The surface that the binder covers on this target, a 4-fold beta flower domain-containing protein from unclassified Chloroflexota, is made of short strands and the loops around them. It includes a patch of nonpolar side chains, a polar rim bearing arginine and lysine, and a proline-rich loop. The binder is an 82-residue minibinder that meets this surface mainly with its own strands and loops. All structures and effects on binding described here are a prediction model's presumably reasonable guesses, not measurements.

Target sequence: MSLHPIYSTRGEHVAFFAKGYLFSRNGEWIGFVDAQTAQLFAMNGEHVGYLSRDGRLLRKRSMDDRVPRRAPPPLPPRPDLPSNVPLPPMYSELGFETVDIMDEMPELLPTADSDDLRPDMD

Starting binder sequence: DLDIFIEDVDEYDDDKDALYGFLITFLPDDNTLVSFNDSINKKGKITGTIMTSKGSRTISKDDEKILKRIFKKKFKEFKAEQ

Here is the predicted structure of the unmutated complex.
């Protein structure tokens, strides 16, 4: 399957996206998106934000609505990573209320294997 | 070799005129991904960005014609899954 590159507001390639699944740059599963609501969930089913129309992973600082946990989809196969990704676009700046998750709160989308990040993260 | 993902626009998104977002990715002959981040509004206007190995640009009127055709075909599948 073709992987859509996801960039952060700072212009870094931070993830790949395909068929509702979000993968790290290394092809590890880190989250999923519900197409009917655009809401973004971590692998444990916690709501963390949304996939914006310009392809960024965003959340509001003062989210008043509580989106329920979502049962995660089946474990995806590890994708075949592309050799090259496109150059990032120039994104507009975010307003104060909007946070780019991968620039400011990447810990909200941990991998299943935390040995690379924190062995004691449970 | 075309992959498309369609989503309703989140209520928190800054662009309140958009109805749906859609991401399109394909791999042309030169082995570099070509990706589109697009949205369509209630008037049927498509706006967005194409990203290539040579940089990014706003979609053109010619791009919009092609994207409308792709979106209409895939949107029927998207609604049937709801």
């Amino acid at each position: 399957m073709s992987l859509h590159p996801i960039y952060s507001t700072r212009g870094e390639h931070v993830a790949f996206f395909a068929k509702g699944y979000l993968f790290s740059r290394n092809g590890e599963w880190i989250g999923f998106v519900d197409a009917q609501t655009a809401q973004l969930f971590a692998m444990n089913g916690e709501h963390v934000g949304y996939l914006s129309r310009d392809g960024r992973l965003l959340r509001k600082r003062s989210m008043d609505d509580r989106v329920p946990r979502r049962a995660p989809p089946p474990l995806p196969p590890r994708p075949d990573l592309p050799s090259n990704v496109p150059l990032p676009p120039m994104y507009s700046e975010l307003g104060f209320e909007t946070v780019d998750i991968m620039d400011e709160m990447p810990e909200l989308l941990p991998t299943a294997d935390s040995d690379d990040l924190r062995p004691d993260m449970d | 070799d075309l992959d498309i993902f369609i989503e309703d626009v989140d209520e928190y998104d800054d662009d309140k005129d958009a109805l749906y977002g859609f991401l399109i990715t394909f791999l042309p002959d030169d082995n570099t991904l070509v990706s589109f981040n697009d949205s369509i509004n209630k008037k049927g206007k498509i706006t967005g960005t194409i990203m290539t190995s040579k940089g990014s640009r706003t979609i053109s009127k010619d791009d919009e014609k092609i994207l409308k055709r792709i979106f209409k075909k895939k949107f029927k599948e998207f609604k049937a899954e709801q």

Each candidate makes one or two replacements in the running best, initially the starting binder, and is compared with it.

Y12W, in the loop after the binder's first strand, is predicted to be deleterious. Binder Tyr12 rests against target Tyr50 and Lys60, with a backbone hydrogen bond to the lysine. The tryptophan candidate cannot be placed reliably on the target, so its contacts are unknown, though the larger ring may be hard to fit. Tyr12 stays.

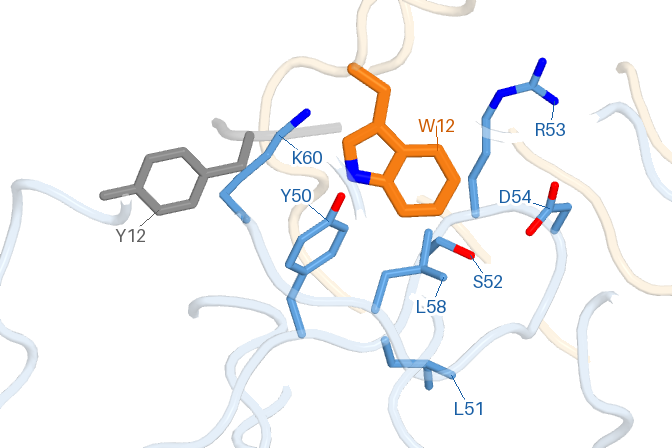
Y12W overlaid on the earlier pose, with the old side chain gray, the new one orange, and target residues including Tyr50 and Lys60 blue. In every panel, a dashed line is a polar contact in that particular model; some don't hold up in repeat predictions, and the text doesn't count them.

D10S, in the same loop, is predicted to be strongly beneficial. Binder Asp10 hydrogen-bonds to target Gln39 and lies against Tyr50, whereas the serine holds no lasting contact, so the contacts do not explain the gain. Shedding a negative charge from a very acidic loop is one possible reason. This candidate becomes the running best.

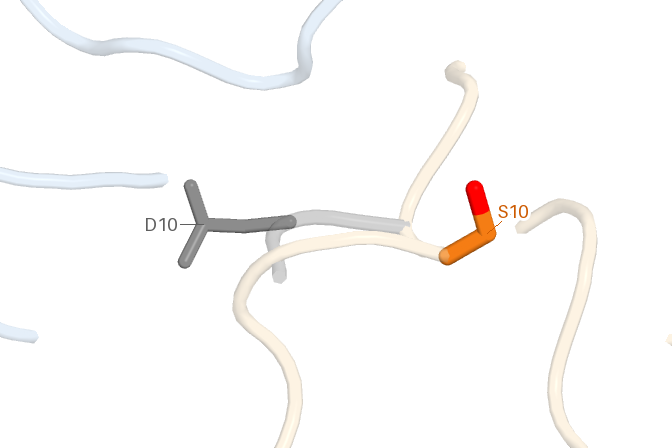
D10S, with the old binder overlaid on the new pose and no target residue near enough to show.

On the third strand, N37R is predicted to be strongly deleterious. Binder Asn37 hydrogen-bonds to target His4 and the backbone of Asp54. Arginine gives up those bonds and reaches the backbone of target Ser52 and Arg53 instead. The short amide seems to match the spacing of its partners better than a long, charged side chain, and Asn37 is retained.

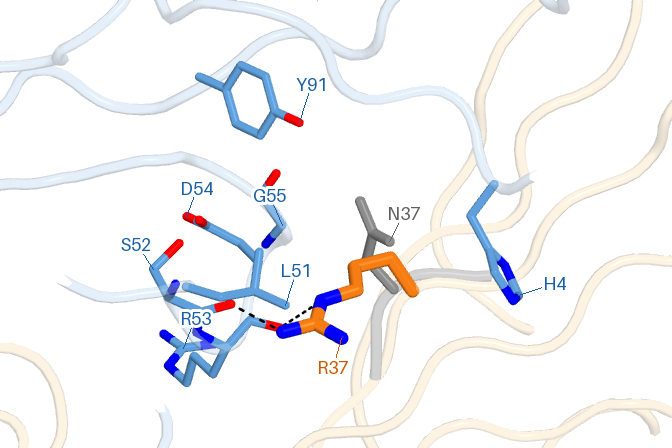
N37R among target His4, Ser52, Arg53 and Asp54.

Together, L23S and M51G are predicted to be highly deleterious. Binder Leu23, on the second strand, contacts target His4, Phe17 and Leu51, while binder Met51, on the fourth, sits against target Tyr7, Pro86 and Pro89. The candidate has no dependable binding geometry and is dropped. Both replacements strip away nonpolar surface, and either could be responsible.

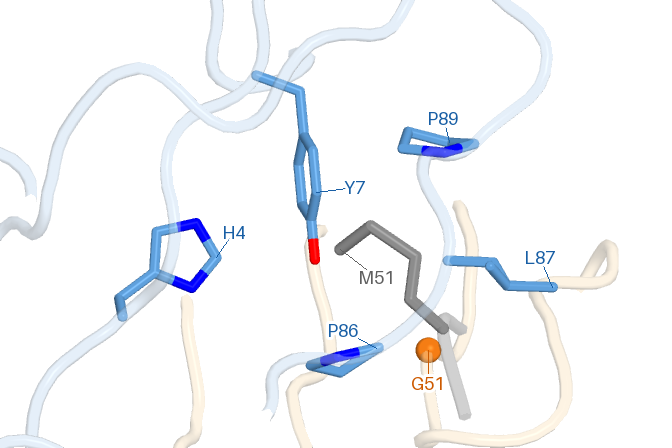
M51G beside target Tyr7, Pro86 and Pro89.

The candidate combining D3S with M51W is also predicted to be strongly deleterious. Binder Asp3, on the first strand, hydrogen-bonds to target Ser2, but the new complex is too uncertain to show what serine does there. A rigid indole may fit the target's prolines less well than flexible methionine, although the two effects cannot be separated. Neither replacement is kept.

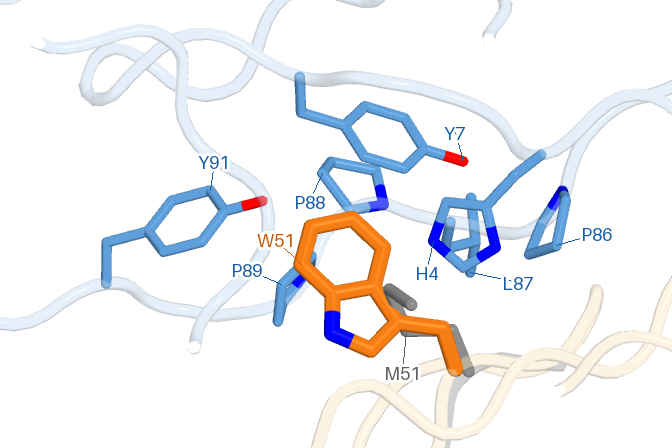
M51W overlaid on the earlier pose, near target Tyr7, Pro86 and Pro89.

For I6N with V9Y, the predicted effect is strongly deleterious. Binder Ile6, on the first strand, only grazes target Ala35, and binder Val9, in the following loop, leans on target Arg53. No trustworthy placement emerges for the pair, which is set aside. Asparagine could weaken the strand, or tyrosine could crowd the loop.

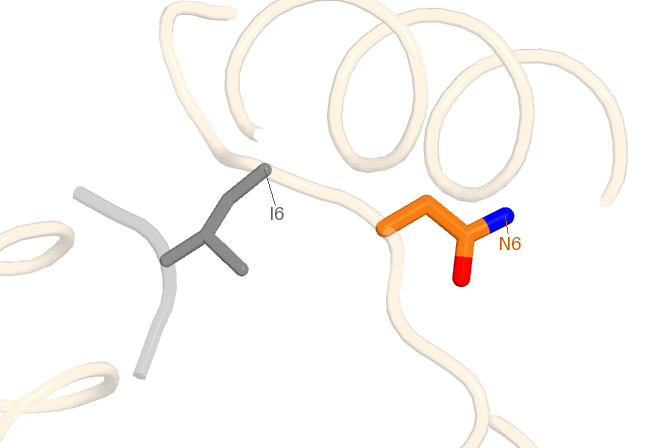
I6N overlaid on the earlier pose, with no target residue close enough to appear.

S35L, on the third strand, is predicted to be highly deleterious. The binder's small Ser35 lies against target Pro5, and with leucine the binder's position becomes uncertain. There may be too little room between the two proteins for a larger, branched side chain, and serine remains.

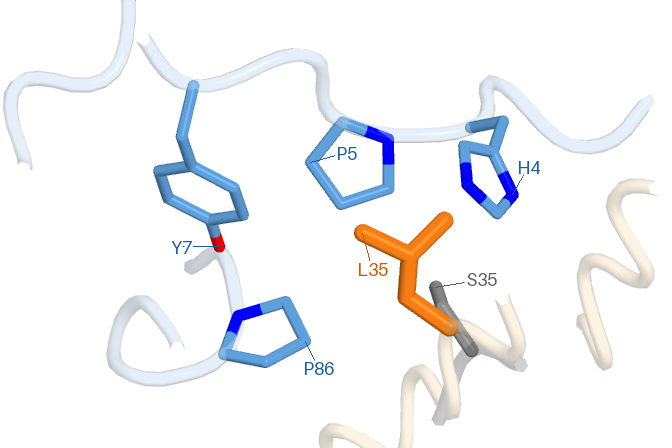
S35L overlaid on the earlier pose, facing target His4, Pro5, Tyr7 and Pro86.

The fourth-strand replacement T52F is predicted to be strongly deleterious. Binder Thr52 shares a main-chain hydrogen bond with target Leu87, and the phenylalanine candidate yields no reliable complex. Such a bond needs no particular side chain, so the cost may be indirect, perhaps through the shape of the strand. Thr52 is kept.

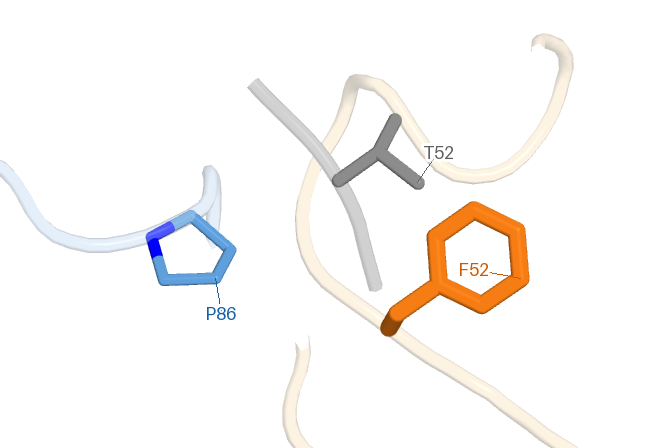
T52F overlaid on the earlier pose, next to target Pro86.

On the second strand, F26T is likewise predicted to be highly deleterious. Binder Phe26 makes only glancing contact with target Ser2, yet the threonine candidate cannot be positioned with confidence. The interface offers little explanation, and the ring may instead support the binder's own fold. The running best is unchanged.

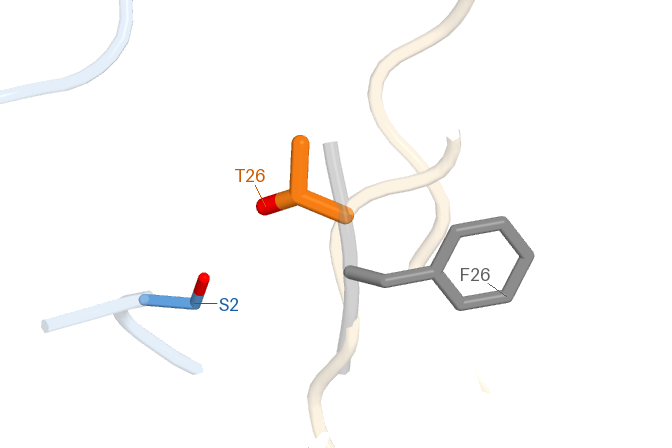
F26T overlaid on the earlier pose, near target Ser2.

E7F, on the first strand, is predicted to be beneficial. Binder Glu7 holds a charge against nonpolar target Ala35, Ala38 and Leu51. Phenylalanine keeps the Ala35 and Leu51 contacts and extends to target Ser52 and Arg53, and its ring plausibly suits this greasy patch better than a carboxylate. Elsewhere, binder Ile24 gains a backbone hydrogen bond to target His4, and binder Asn37 gains a hydrogen bond to target Tyr91. E7F joins D10S in the running best.

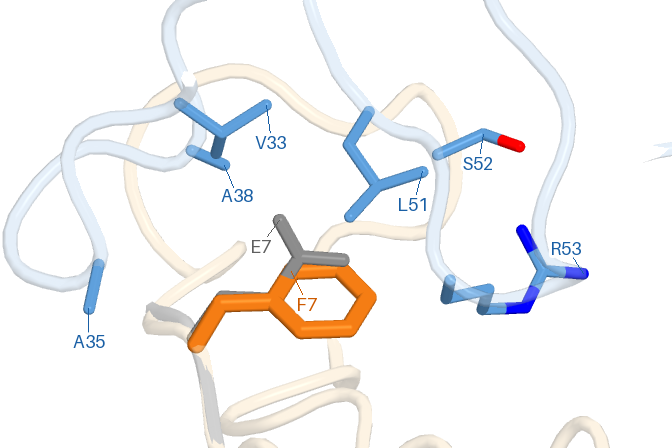
E7F against target Ala35, Ala38, Leu51, Ser52 and Arg53.

D3Q with Q82S is predicted to be neutral. Binder Gln3 preserves the hydrogen bond to the backbone of target Ser2, though not the one to its side chain. At the binder's C-terminus, Ser82 loses the hydrogen bond to target Gln36 and hardly reaches it. These lost bonds appear to matter little, unless the replacements offset each other. The pair is not carried forward.

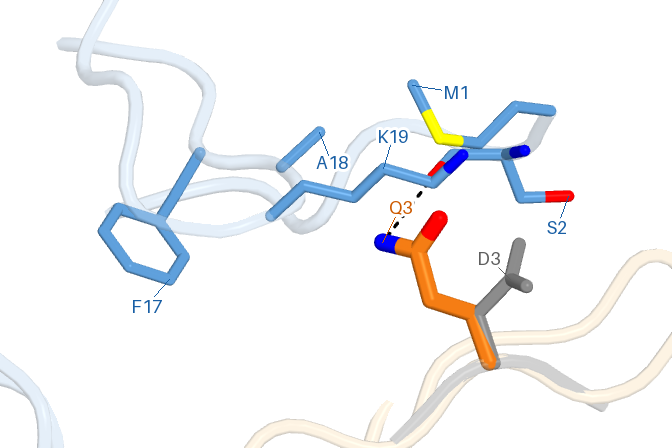
D3Q near target Met1, Ser2, Phe17 and Lys19.

The pairing of Y12R and L23M is predicted to be strongly deleterious. Binder Tyr12 lies against target Gln39 and Tyr50 in the running best, but arginine finds no stable partner. Binder Met23 leaves target His4 and Phe17 for Leu51, Arg53 and Asp54, and the hydrogen bonds that arrived with E7F disappear. This suggests a shift in how the binder sits, which cannot be assigned to either replacement alone. Both are discarded.

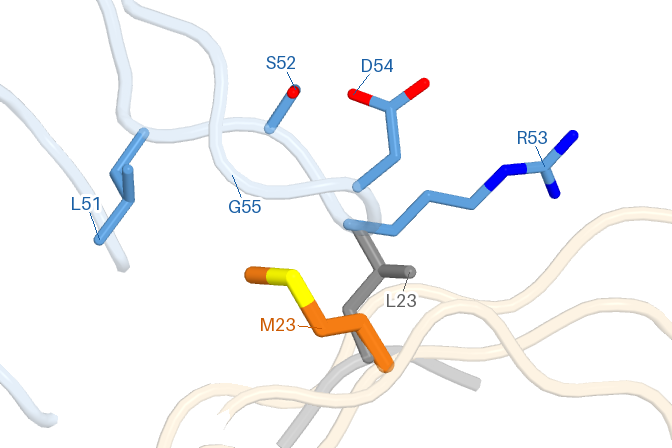
L23M, with the old binder overlaid on the new pose, near target Leu51, Arg53 and Asp54.

D38A, on the third strand, is predicted to be highly deleterious. Binder Asp38 only brushes target Arg53, and alanine makes no persistent contact. The main losses lie elsewhere: binder Tyr12 leaves target Tyr50, and the bonds from binder Ile24 to target His4 and from binder Asn37 to target Tyr91 vanish. The aspartate may help orient the binder through its charge, and it stays.

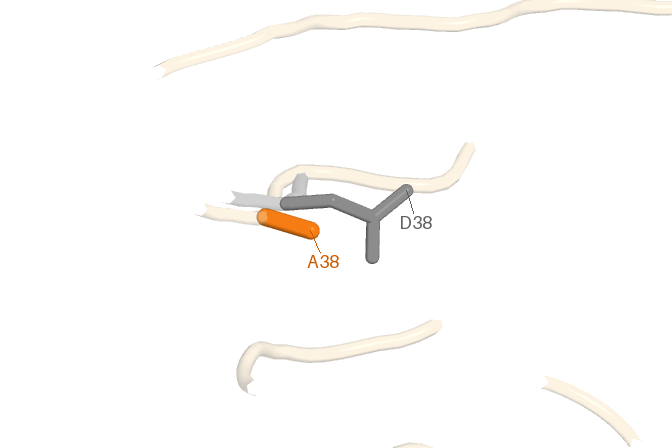
D38A, with the old binder overlaid on the new pose and no target residue within drawing range.

D8K together with L27K is predicted to be beneficial. On the first strand, binder Lys8 keeps the aspartate's main-chain hydrogen bond to target Ala35 and its contact with Gln36. Binder Leu27, in a loop, scarcely meets target Ser2, and lysine there has no regular partner. Meanwhile, binder Phe7 adds target Ala38, and binder Ser10 now hydrogen-bonds to target Gln39 and touches Tyr50. Reducing the binder's negative charge may help these residues settle, but neither lysine can be credited alone. Both enter the running best.

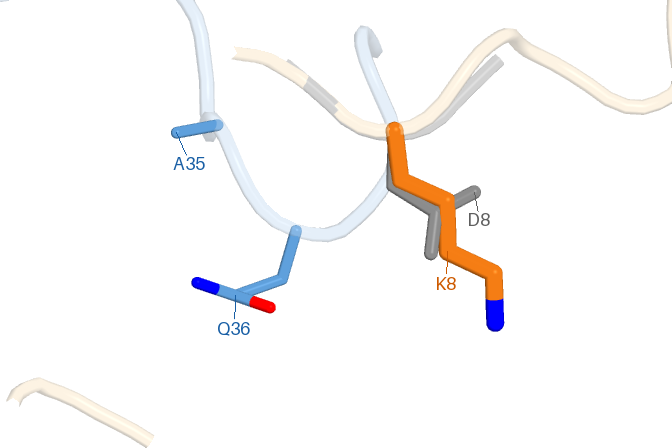
D8K alongside target Ala35 and Gln36.

Y12F is predicted to be neutral. Like the tyrosine, binder Phe12 contacts target Gln39, Tyr50 and Lys60. It trades target Met63 for Val67 and adds a backbone hydrogen bond to Tyr50. The hydroxyl therefore seems dispensable, but with no gain the running best keeps tyrosine.

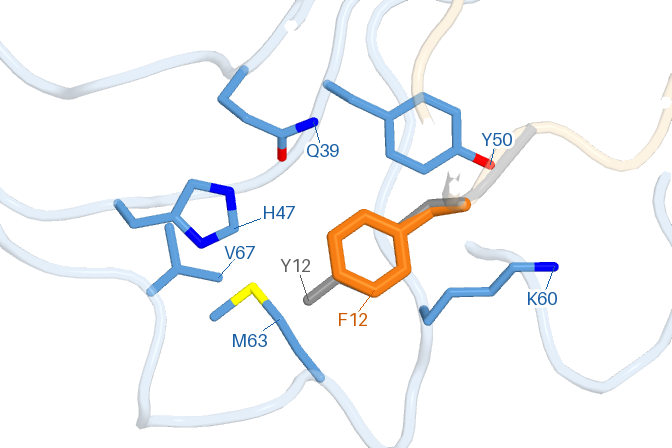
Y12F among target Gln39, Tyr50, Lys60, Met63 and Val67.

The prediction for F5Y with Y12D is neutral as well. On the first strand, binder Tyr5 covers target Phe17, Lys19, Gly20 and Ala35 as phenylalanine does, losing only Val33. Binder Asp12 gives up target Gln39 and Met63 but stays against Tyr50 and Lys60, with backbone hydrogen bonds to both. A ring at binder position 12 appears unnecessary, at least in this pairing. The running best stands.

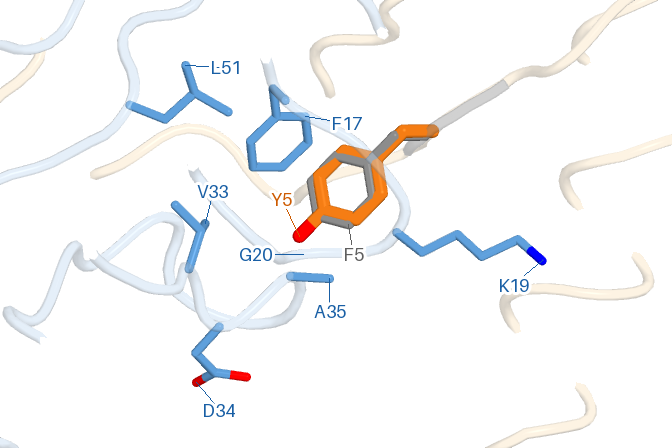
F5Y over target Phe17, Lys19, Gly20, Val33 and Ala35.

D15L, in the binder's acidic loop, is predicted to be strongly deleterious. Binder Asp15 forms a salt bridge with target Arg53, while leucine still touches the arginine but cannot pair with its charge. Binder Asn37 also loses its bond to target Tyr91. New contacts elsewhere, including binder Phe5 with target Leu51, apparently fail to compensate, which suggests that the charge pairing matters. Asp15 is retained.

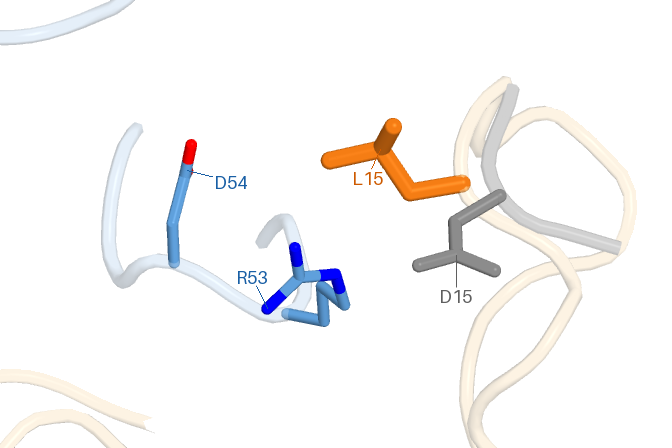
D15L beside target Arg53 and Asp54.

The best design overall carries E7F, D8K, D10S and L27K. Together these replacements are predicted to be strongly beneficial relative to the starting binder, and the interface is modelled with confidence.

Final binder sequence: DLDIFIFKVSEYDDDKDALYGFLITFKPDDNTLVSFNDSINKKGKITGTIMTSKGSRTISKDDEKILKRIFKKKFKEFKAEQ

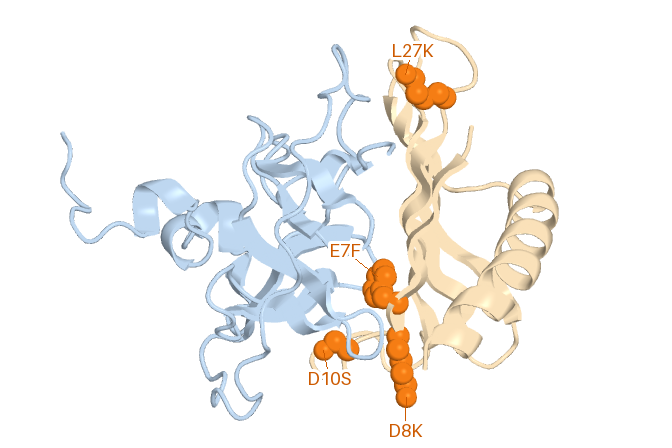
The whole final complex, with the target pale blue, the binder pale orange, and side chains that differ from the start as orange spheres.

Against this target, the predictions favor a first strand that lays aromatic rings on the nonpolar patch around target Phe17, Ala35 and Leu51. Phenylalanine is preferred to glutamate at binder position 7, and position 5 appears to accept phenylalanine or tyrosine. Binder Leu23 near target Phe17 and binder Met51 against the proline-rich loop look worth keeping as medium-sized nonpolar residues, although the evidence comes only from paired replacements. Main-chain hydrogen bonds tie binder positions 8 and 52 to target Ala35 and Leu87, respectively.

Among the polar contacts, the predictions favor a short amide at binder position 37 to link target His4, Asp54 and Tyr91, a small residue at binder position 35 facing target Pro5, and an acid at binder position 15 to pair with target Arg53. Elsewhere on the binder, less negative charge tends to fare better, with serine at position 10 and lysines at 8 and 27 taken together. Binder positions 3, 12 and 82 allow some variation.

The predictions argue against tryptophan at binder position 12, bulky side chains at 35, 37 and 52, and removing the charge of Asp15. They also favor leaving binder Phe26 and Asp38 in place, even though these residues have little direct contact with the target.